The target is a putative anti-sigma factor antagonist from Brachyspira: MAIEFNDAYISIVPEANLCSSEEIYRFANESEEAASIRMPIVILDLKNTKEINSAGIAKILKLYKNLQALKIKLYMMNLNADVEPILKNLLLTYLITKIESVKDLDL

The starting binder is a nanobody: EVQLVESGGGLVQPGGSLTLSCAASGFTFSINAMAWYRQAPGKKRELVAYITPGGVARYMKSVKGRFTISRDNAKNSVYLQMNSLRAEDTAVYYCAAILGYDGPLYWGQGTLVTVSS

A model of the two together, with the target as the first chain:
């Protein structure tokens, strides 16, 4: 399952890593779908993503830019121990707020 | 100019079924995502289901397996089949159109669904 939602937010939950062309294409499509629904909050839940390459990172940044243009807040959660340092070194954790739980959003 | 008219609401017993319809006009229906929202008394309006132009349907967890969203591009209409209705499904149901990447979300006037024993 790659997209989930409730009354407050929509989540993008990649089912695999973000490394192969197929994985990255699917993520890009899911990102475009989630943005089109215009929920005020989008959560990128990386619980199943253990590895990410530069192409995957570029698509996360594209998602961030698209949502920023729509004034939709983007958050990340469940960053794997191998993925988080990569995103930190590229300053993506500075641009995209990491949350520990959706409860951190206070609704 | 954009017009969304819901119908099919009513009073139904728990376990019952209803089909909601939404007739759309004033925009190019076939290229836009359509959605159903609901608002229960004293609660915030919540997204129930949506359907993409290509026919991909997605549902909130509490209705998945019970509700089915569909669209008929020839009739500019979207439908919500609601089965196994519960008291918690009581709400005003709104048809919504999502116009373009950065366009507004439009609503109909809503149709009331009451699930009561």
């Amino acid at each position: 399952m790659a997209i989930e939602f409730n009354d407050a937010y929509i989540s993008i939950v990649p089912e695999a890593n973000l490394c192969s062309s197929e994985e990255i294409y699917r993520f890009a499509n899911e990102s475009e779908e989630a943005a089109s629904i215009r929920m005020p909050i989008v959560i990128l839940d990386l619980k199943n993503t253990k590895e990410i390459n530069s192409a995957g990172i570029a698509k996360i940044l594209k998602l961030y830019k698209n949502l920023q243009a729509l004034k939709i807040k983007l958050y990340m959660m469940n960053l794997n121990a191998d993925v988080e340092p990569i995103l930190k070194n590229l300053l993506l954790t500075y641009l995209i707020t990491k949350i520990e739980s959706v409860k951190d959003l206070d609704l | 100019e954009v017009q969304l008219v819901e119908s099919g609401g009513g009073l139904v017993q728990p376990g019952g079924s209803l089909t909601l319809s939404c007739a759309a006009s004033g925009f190019t229906f076939s290229i836009n995502a359509m959605a159903w929202y609901r608002q229960a008394p004293g609660k915030k309006r919540e997204l129930v289901a949506y359907i993409t132009p290509g026919g991909v349907a997605r549902y909130m967890k509490s209705v998945k397996g019970r509700f089915t969203i569909s669209r008929d591009n020839a009739k500019n209409s979207v439908y919500l089949q609601m089965n196994s209705l519960r008291a918690e499904d009581t709400a005003v149901y709104y048809c919504a159109a999502i116009l373009g990447y950065d366009g507004p979300l439009y609503w109909g006037q809503g149709t009331l669904v009451t699930v009561s024993s």

Residues are numbered sequentially along each chain, without an antibody numbering scheme. Every structure and effect on binding described here is computed, not measured.

The site spans strands, helices and loops. Binder framework residues L47 and M60 rest on the target's strand residue F5, while binder E46 lies near the like-charged target D7. From the binder's CDR2 loop, Y50 and R58 reach between that strand and the target's helical E33. In CDR3, I98 meets target I37, Y101 meets target N66 and L70, and G103 makes a backbone hydrogen bond with target R38.

Does Y50V improve binding, given that this binder tyrosine lies against target F5, E33 and I37 and hydrogen-bonds to E33? No, the prediction is a regression, and the candidate cannot be placed reliably on the target. Valine is probably too short to span these residues, and it has no hydroxyl to offer the glutamate.

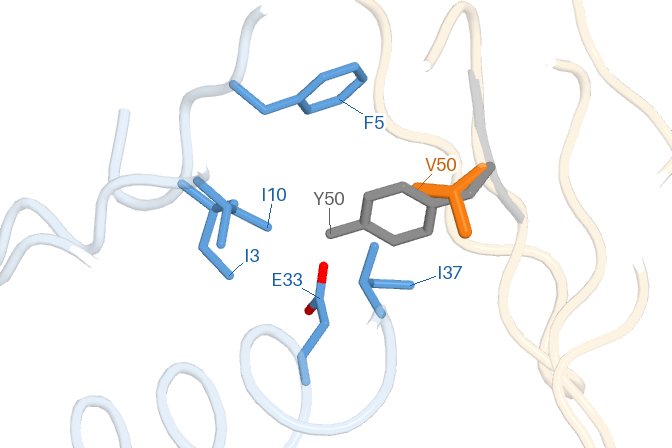
Y50V is laid onto the earlier pose, with the old side chain gray, the new one orange, and target F5, E33 and I37 among the blue residues. Each close-up shows one of several predicted models, with close polar atoms joined by dashes; the description keeps to bonds found in a majority of the models.

Do Y50W, R58F and Y59F together make a weaker binder? Besides Y50, they replace R58, which touches target I3 and forms a salt bridge with E33, and Y59, which grazes target F5. Yes, predicted binding is weaker, with no dependable pose. All three positions are now aromatic, but losing both original polar partners of target E33 may matter more.

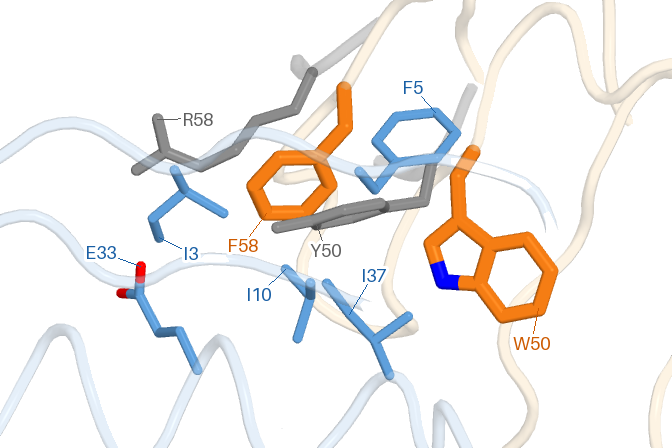
Y50W and R58F appear with target I3, F5, E33 and I37.

Is a candidate with Y50W, Y59L and Y101R worth synthesizing for tighter binding? It replaces both tyrosines near target F5 and the one that hydrogen-bonds to target N66 and leans on L70. No, it is expected to bind worse, and its placement is uncertain. Tryptophan may crowd the site, or arginine may be repelled by target R38.

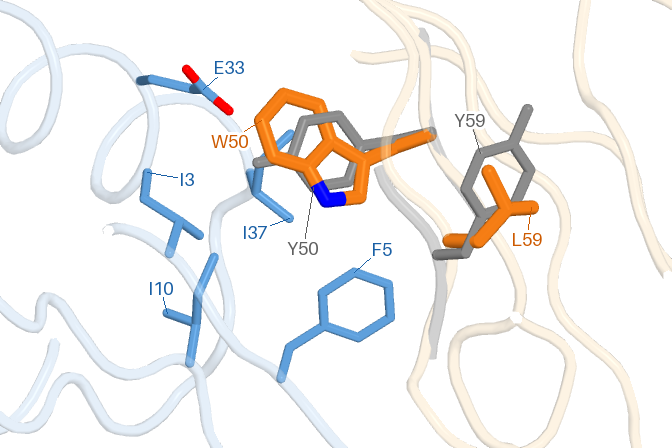
Y50W and Y59L are laid onto the earlier pose near target F5, E33 and I37.

Does G54S, at a CDR2 glycine with no steady target contact, bring stronger binding? Yes, the modelled binding is stronger, and this becomes the best design so far. The serine makes no steady contact either, while binder E46 stops pressing against target D7. Separating two acids or stiffening the loop could help, but the contacts do not settle the cause.

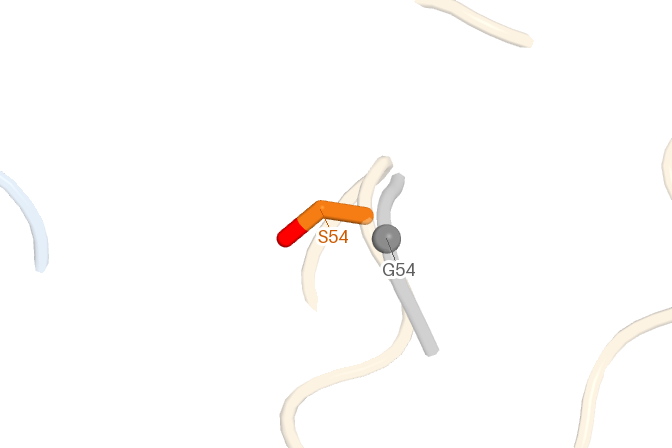
G54S is shown with no target residue close enough to draw.

Where does a candidate adding R58L, Y101N and D102Y land relative to the G54S design? There, binder R58 still pairs with target E33, Y101 touches target L70 and has a backbone hydrogen bond with R38, and binder D102 skims those last two residues. It lands far below in the prediction, without a credible pose. The lost salt bridge and aromatic ring are both plausible causes.

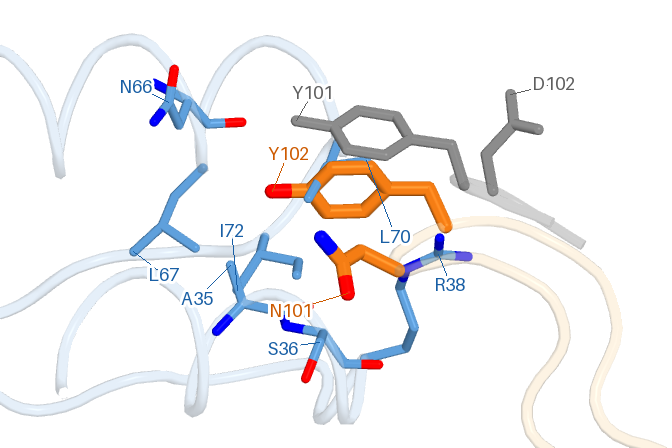
Y101N and D102Y are laid onto the earlier pose near target R38, N66 and L70.

Is A33F an improvement, enlarging a CDR1 alanine that only just reaches target I37? No, computed binding is about the same, so the substitution is set aside. The ring settles against target E33, S36 and I37, and binder E46 returns to target D7. Added contact does not guarantee a gain, and here the renewed meeting of acids may offset it.

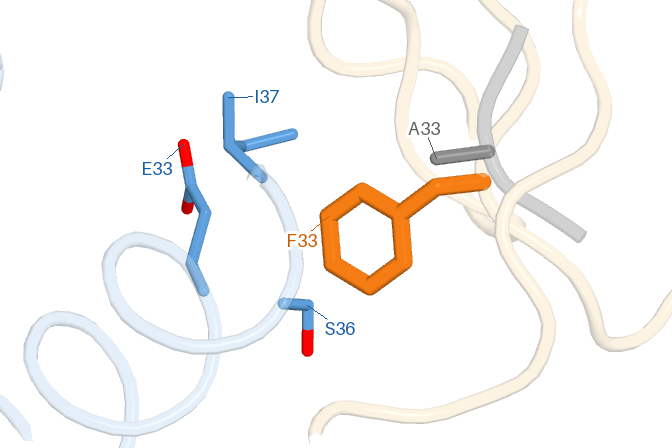
A33F is shown beside target E33, S36 and I37.

Do R58Y, G100D and Y101L weaken the binder? They replace the arginine paired with target E33, a glycine just within reach of target R38, and the tyrosine on target L70. Yes, predicted binding is far weaker, and no trustworthy complex emerges. Tyrosine can donate a hydrogen bond but lacks arginine's charge, which may be part of the loss.

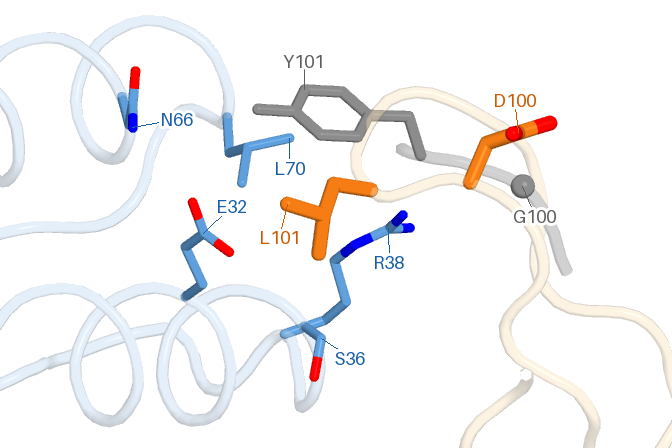
Y101L and G100D appear with target S36, R38, N66 and L70.

Would T52D, Y101D and D102E be worth making? Binder T52 rests on target E33, while Y101 and, more faintly, D102 meet target R38 and L70. No, this candidate is expected to bind far worse, and its pose is unresolved. Acids might seem to suit target R38, but aspartate at binder position 52 probably repels target E33, and Y101D gives up a broad packing surface.

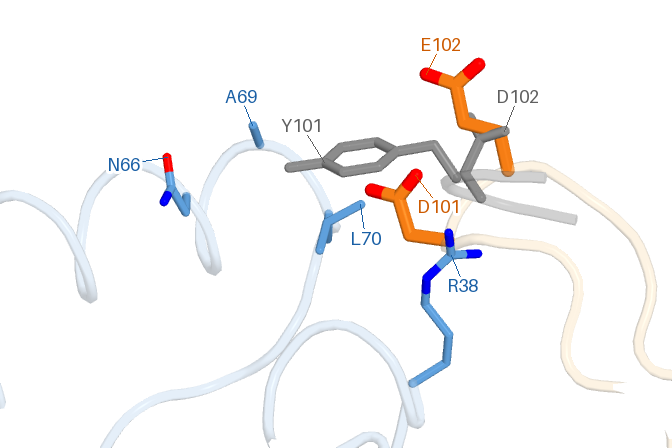
Y101D and D102E are laid onto the earlier pose near target R38, N66 and L70.

Do R58I, G100Y and Y101S strengthen binding, by changing the binder's contacts with target I3 and E33 on one side and R38 and L70 on the other? No, modelled binding weakens greatly, leaving no reliable contacts to read. Isoleucine could suit the nonpolar target I3 but cannot form a salt bridge, and moving the tyrosine one position along may disrupt CDR3.

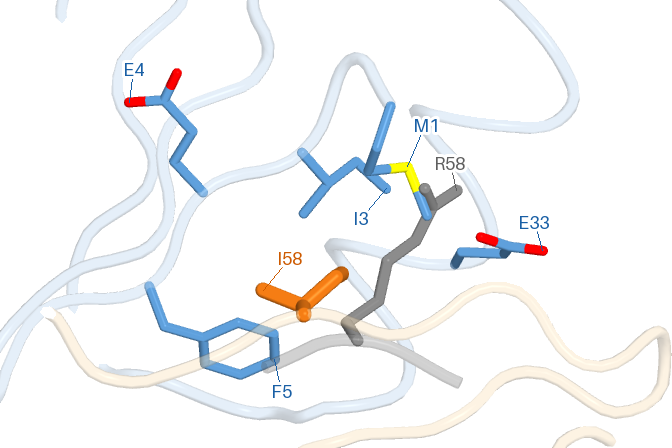
R58I is shown beside target I3, F5 and E33.

Where does R58W land on its own, replacing the arginine that lies along target I3 and pairs with E33? Its predicted binding falls far below the best design so far, with no convincing placement. This candidate isolates position 58, and suggests that a large ring cannot stand in for a flexible, positively charged side chain.

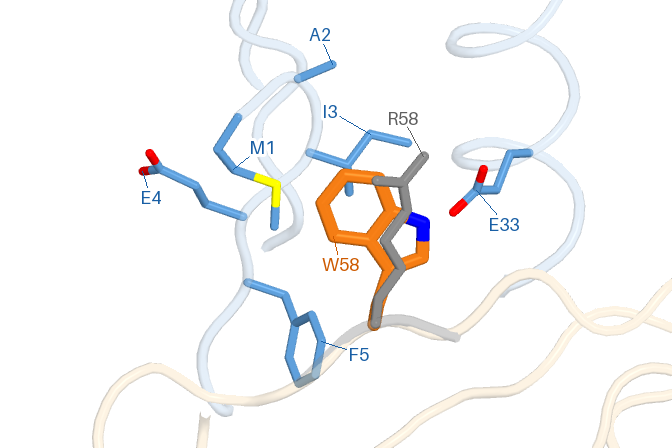
R58W is laid onto the earlier pose near target I3, F5 and E33.

Do R58N, Y59M and G100D improve matters, replacing the salt-bridge partner of target E33 and residues that brush target F5 and R38? No, the computed result is a large regression with an uncertain pose. Asparagine is polar but short and neutral, so the result fits a need for reach and charge, though the other substitutions may contribute.

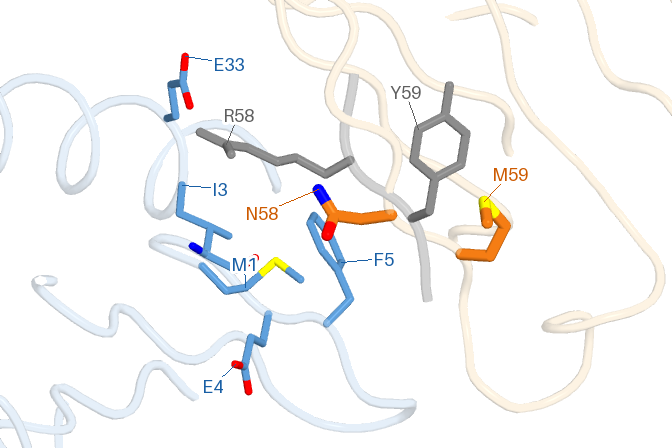
R58N and Y59M appear with target I3, F5 and E33.

Is the binder weaker with Y50I, I98Y and Y101V? At this stage Y50 touches target F5, I10, E33 and I37, I98 also meets target I37, and Y101 reaches target R38 and L70. Yes, it is predicted to be much weaker and finds no clear position. As with valine, isoleucine at 50 probably lacks the reach and hydroxyl needed, although it is not tested alone.

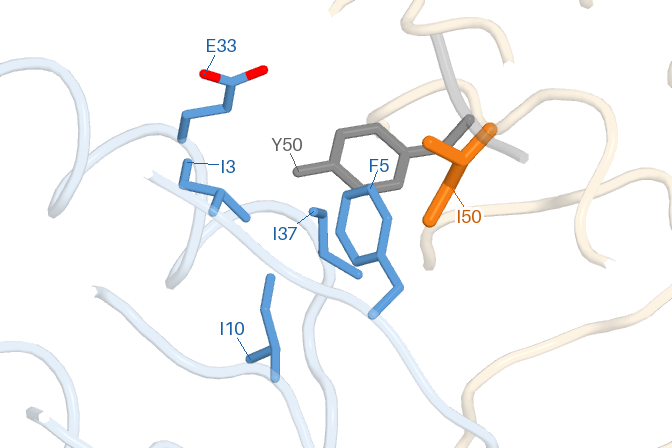
Y50I is shown among target F5, I10, E33 and I37.

Does a candidate with Y59A, Y101F and G103D merit synthesis? Binder Y59 and G103 lightly touch target F5 and R38 respectively, and Y101 lies on target L70. No, it is expected to bind far worse, with no reliable pose. Keeping a ring at 101 is not enough here. The hydroxyl may matter, or the loop may need glycine's backbone freedom at 103.

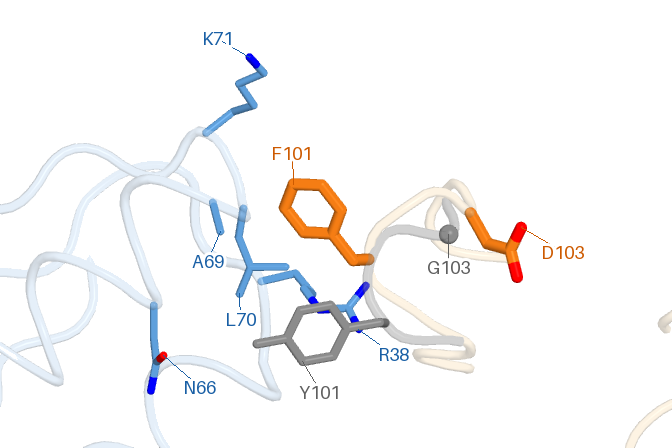
Y101F and G103D are laid onto the earlier pose near target R38, N66 and L70.

Do Y50R, Y101Q and D102F bring stronger binding, replacing the tyrosine between target F5 and E33 and the pair facing target R38 and L70? No, predicted binding drops steeply, and the complex is poorly defined. Arginine could in principle pair with target E33, but its charge may be unwelcome beside the nonpolar F5, I10 and I37. The CDR3 changes may also hurt.

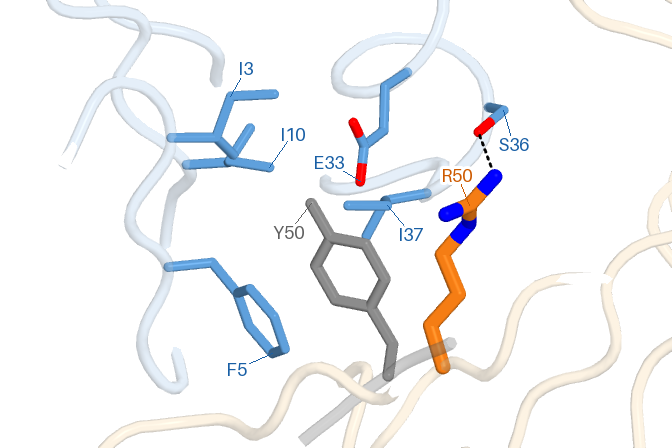
Y50R is shown among target F5, I10, E33 and I37.

Where do A33F, V56I and G100P land together, starting from residues that only graze target I37, E33 and R38 respectively? They land far above the best design so far in predicted binding, and all three are kept alongside G54S. Binder F33 lies against target E33 and S36, P100 skims target E32 and S36, and I56 has no steady contact.

Neighbouring residues change too. Binder Y101 gains contact with target E32 and a backbone hydrogen bond with S36, while binder G103 bonds to target S36 backbone to backbone. Proline restricts the backbone and may hold CDR3 in a shape that fits the helix. Since A33F alone made little difference, the gain seems to need at least one of its companions.

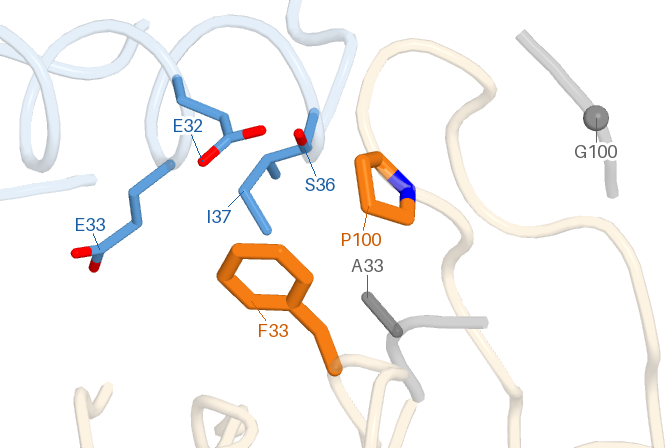
A33F and G100P appear with target E32, E33, S36 and I37.

Do R58T, L99I and G103R improve on this new design? Here R58 touches target I3 and F5 and pairs with E33, L99 brushes target S36, and G103 bonds to that serine's backbone. No, a large regression is predicted, and the pose is no longer dependable. Threonine cannot keep the salt bridge, and arginine at 103 may distort the close approach of the backbones.

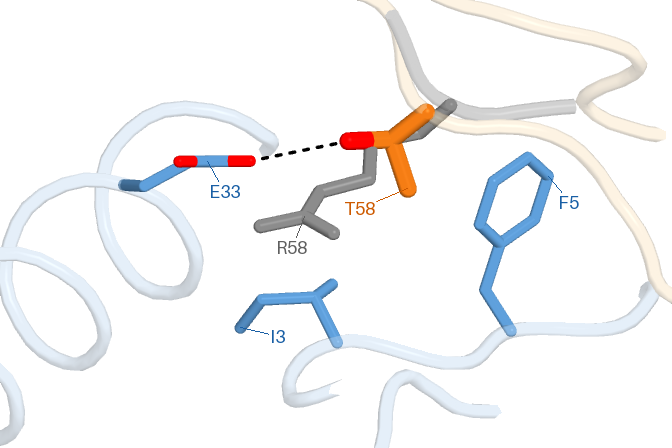
R58T is shown beside target I3, F5 and E33.

Do N32F, L99Y and L105S make the binder weaker, when its N32 and L105 have no steady target contact and L99 scarcely reaches target S36? No, it is predicted to be far stronger, and this becomes the best design so far. None of the new side chains touches the target steadily, so contacts do not explain the gain. An indirect effect on loop shape is possible.

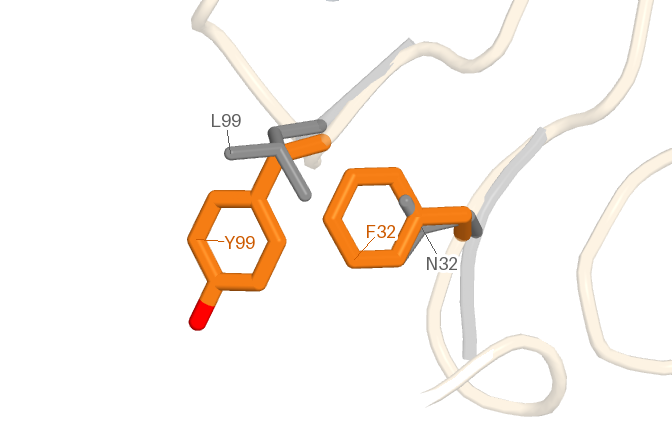
L99Y and N32F are shown with no target residue close enough to draw.

Is a candidate with F33M, Y99L and P100G worth synthesizing? It replaces the ring on target E33 and S36, a tyrosine without steady contact, and the proline skimming target E32 and S36. No, it is expected to bind worse and is not kept. Binder M33 meets target I37 instead, L99 has no steady contact, and G100 grazes target S36.

Among other shifts, binder K61 gains a backbone hydrogen bond with target F5, but Y101 loses its bond with target S36 and T52 leaves target E33. This fits a looser CDR3 without proline, though the three effects cannot be separated.

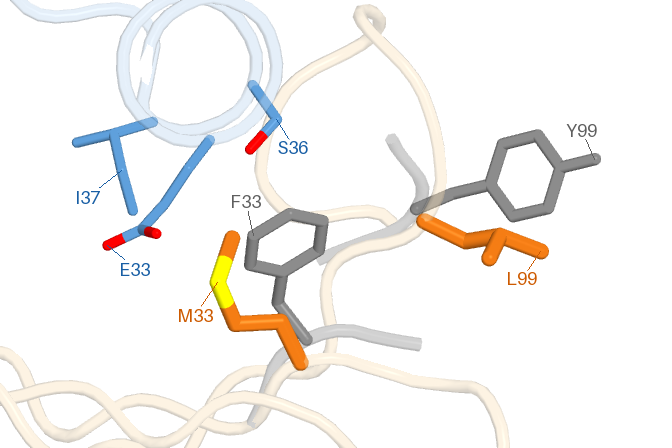
F33M and Y99L appear with target E33, S36 and I37.

The best design overall carries N32F, A33F, G54S, V56I, L99Y, G100P and L105S. Its interface is confidently modelled, and its predicted binding is far better than that of the start.

Its sequence is: EVQLVESGGGLVQPGGSLTLSCAASGFTFSIFFMAWYRQAPGKKRELVAYITPSGIARYMKSVKGRFTISRDNAKNSVYLQMNSLRAEDTAVYYCAAIYPYDGPSYWGQGTLVTVSS

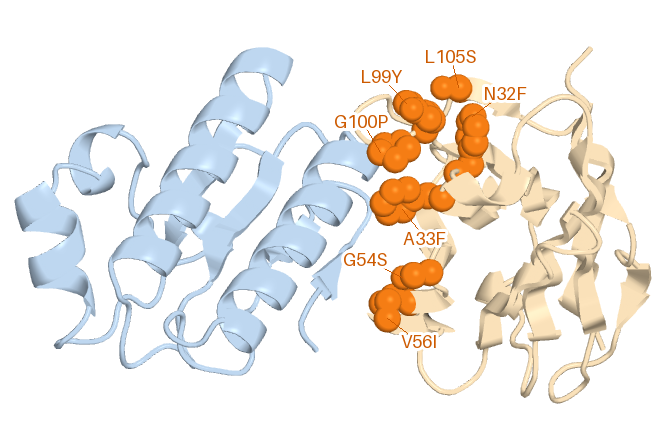
The whole final complex shows the target in pale blue and the binder in pale orange, with side chains that differ from the start as orange spheres.

Against this target, the predictions favor a binder that covers the nonpolar patch around I3, F5 and I37 while giving E33 polar partners. On the binder, that means tyrosine at 50 for its ring and hydroxyl and arginine at 58 for its reach and charge, each supported by a single substitution. Hydrophobic L47 and M60 help cover target F5, and the small, neutral T52 sits against target E33.

They also favor a close fit around target S36, made by binder F33, I98, Y101 and G103. Y101 lies on target E32 and A35 and makes backbone hydrogen bonds with S36 and R38. Every candidate replacing binder Y101 or G103 is predicted to bind worse, though always with other substitutions present.

The changes to avoid, by these predictions, are shortening binder Y50, trading R58 for a neutral residue and, less certainly, placing an acid beside target E33 or a charged side chain at binder position 103. The predicted gains come from keeping the central contacts and varying the loop residues around them, including some that make no steady contact with the target.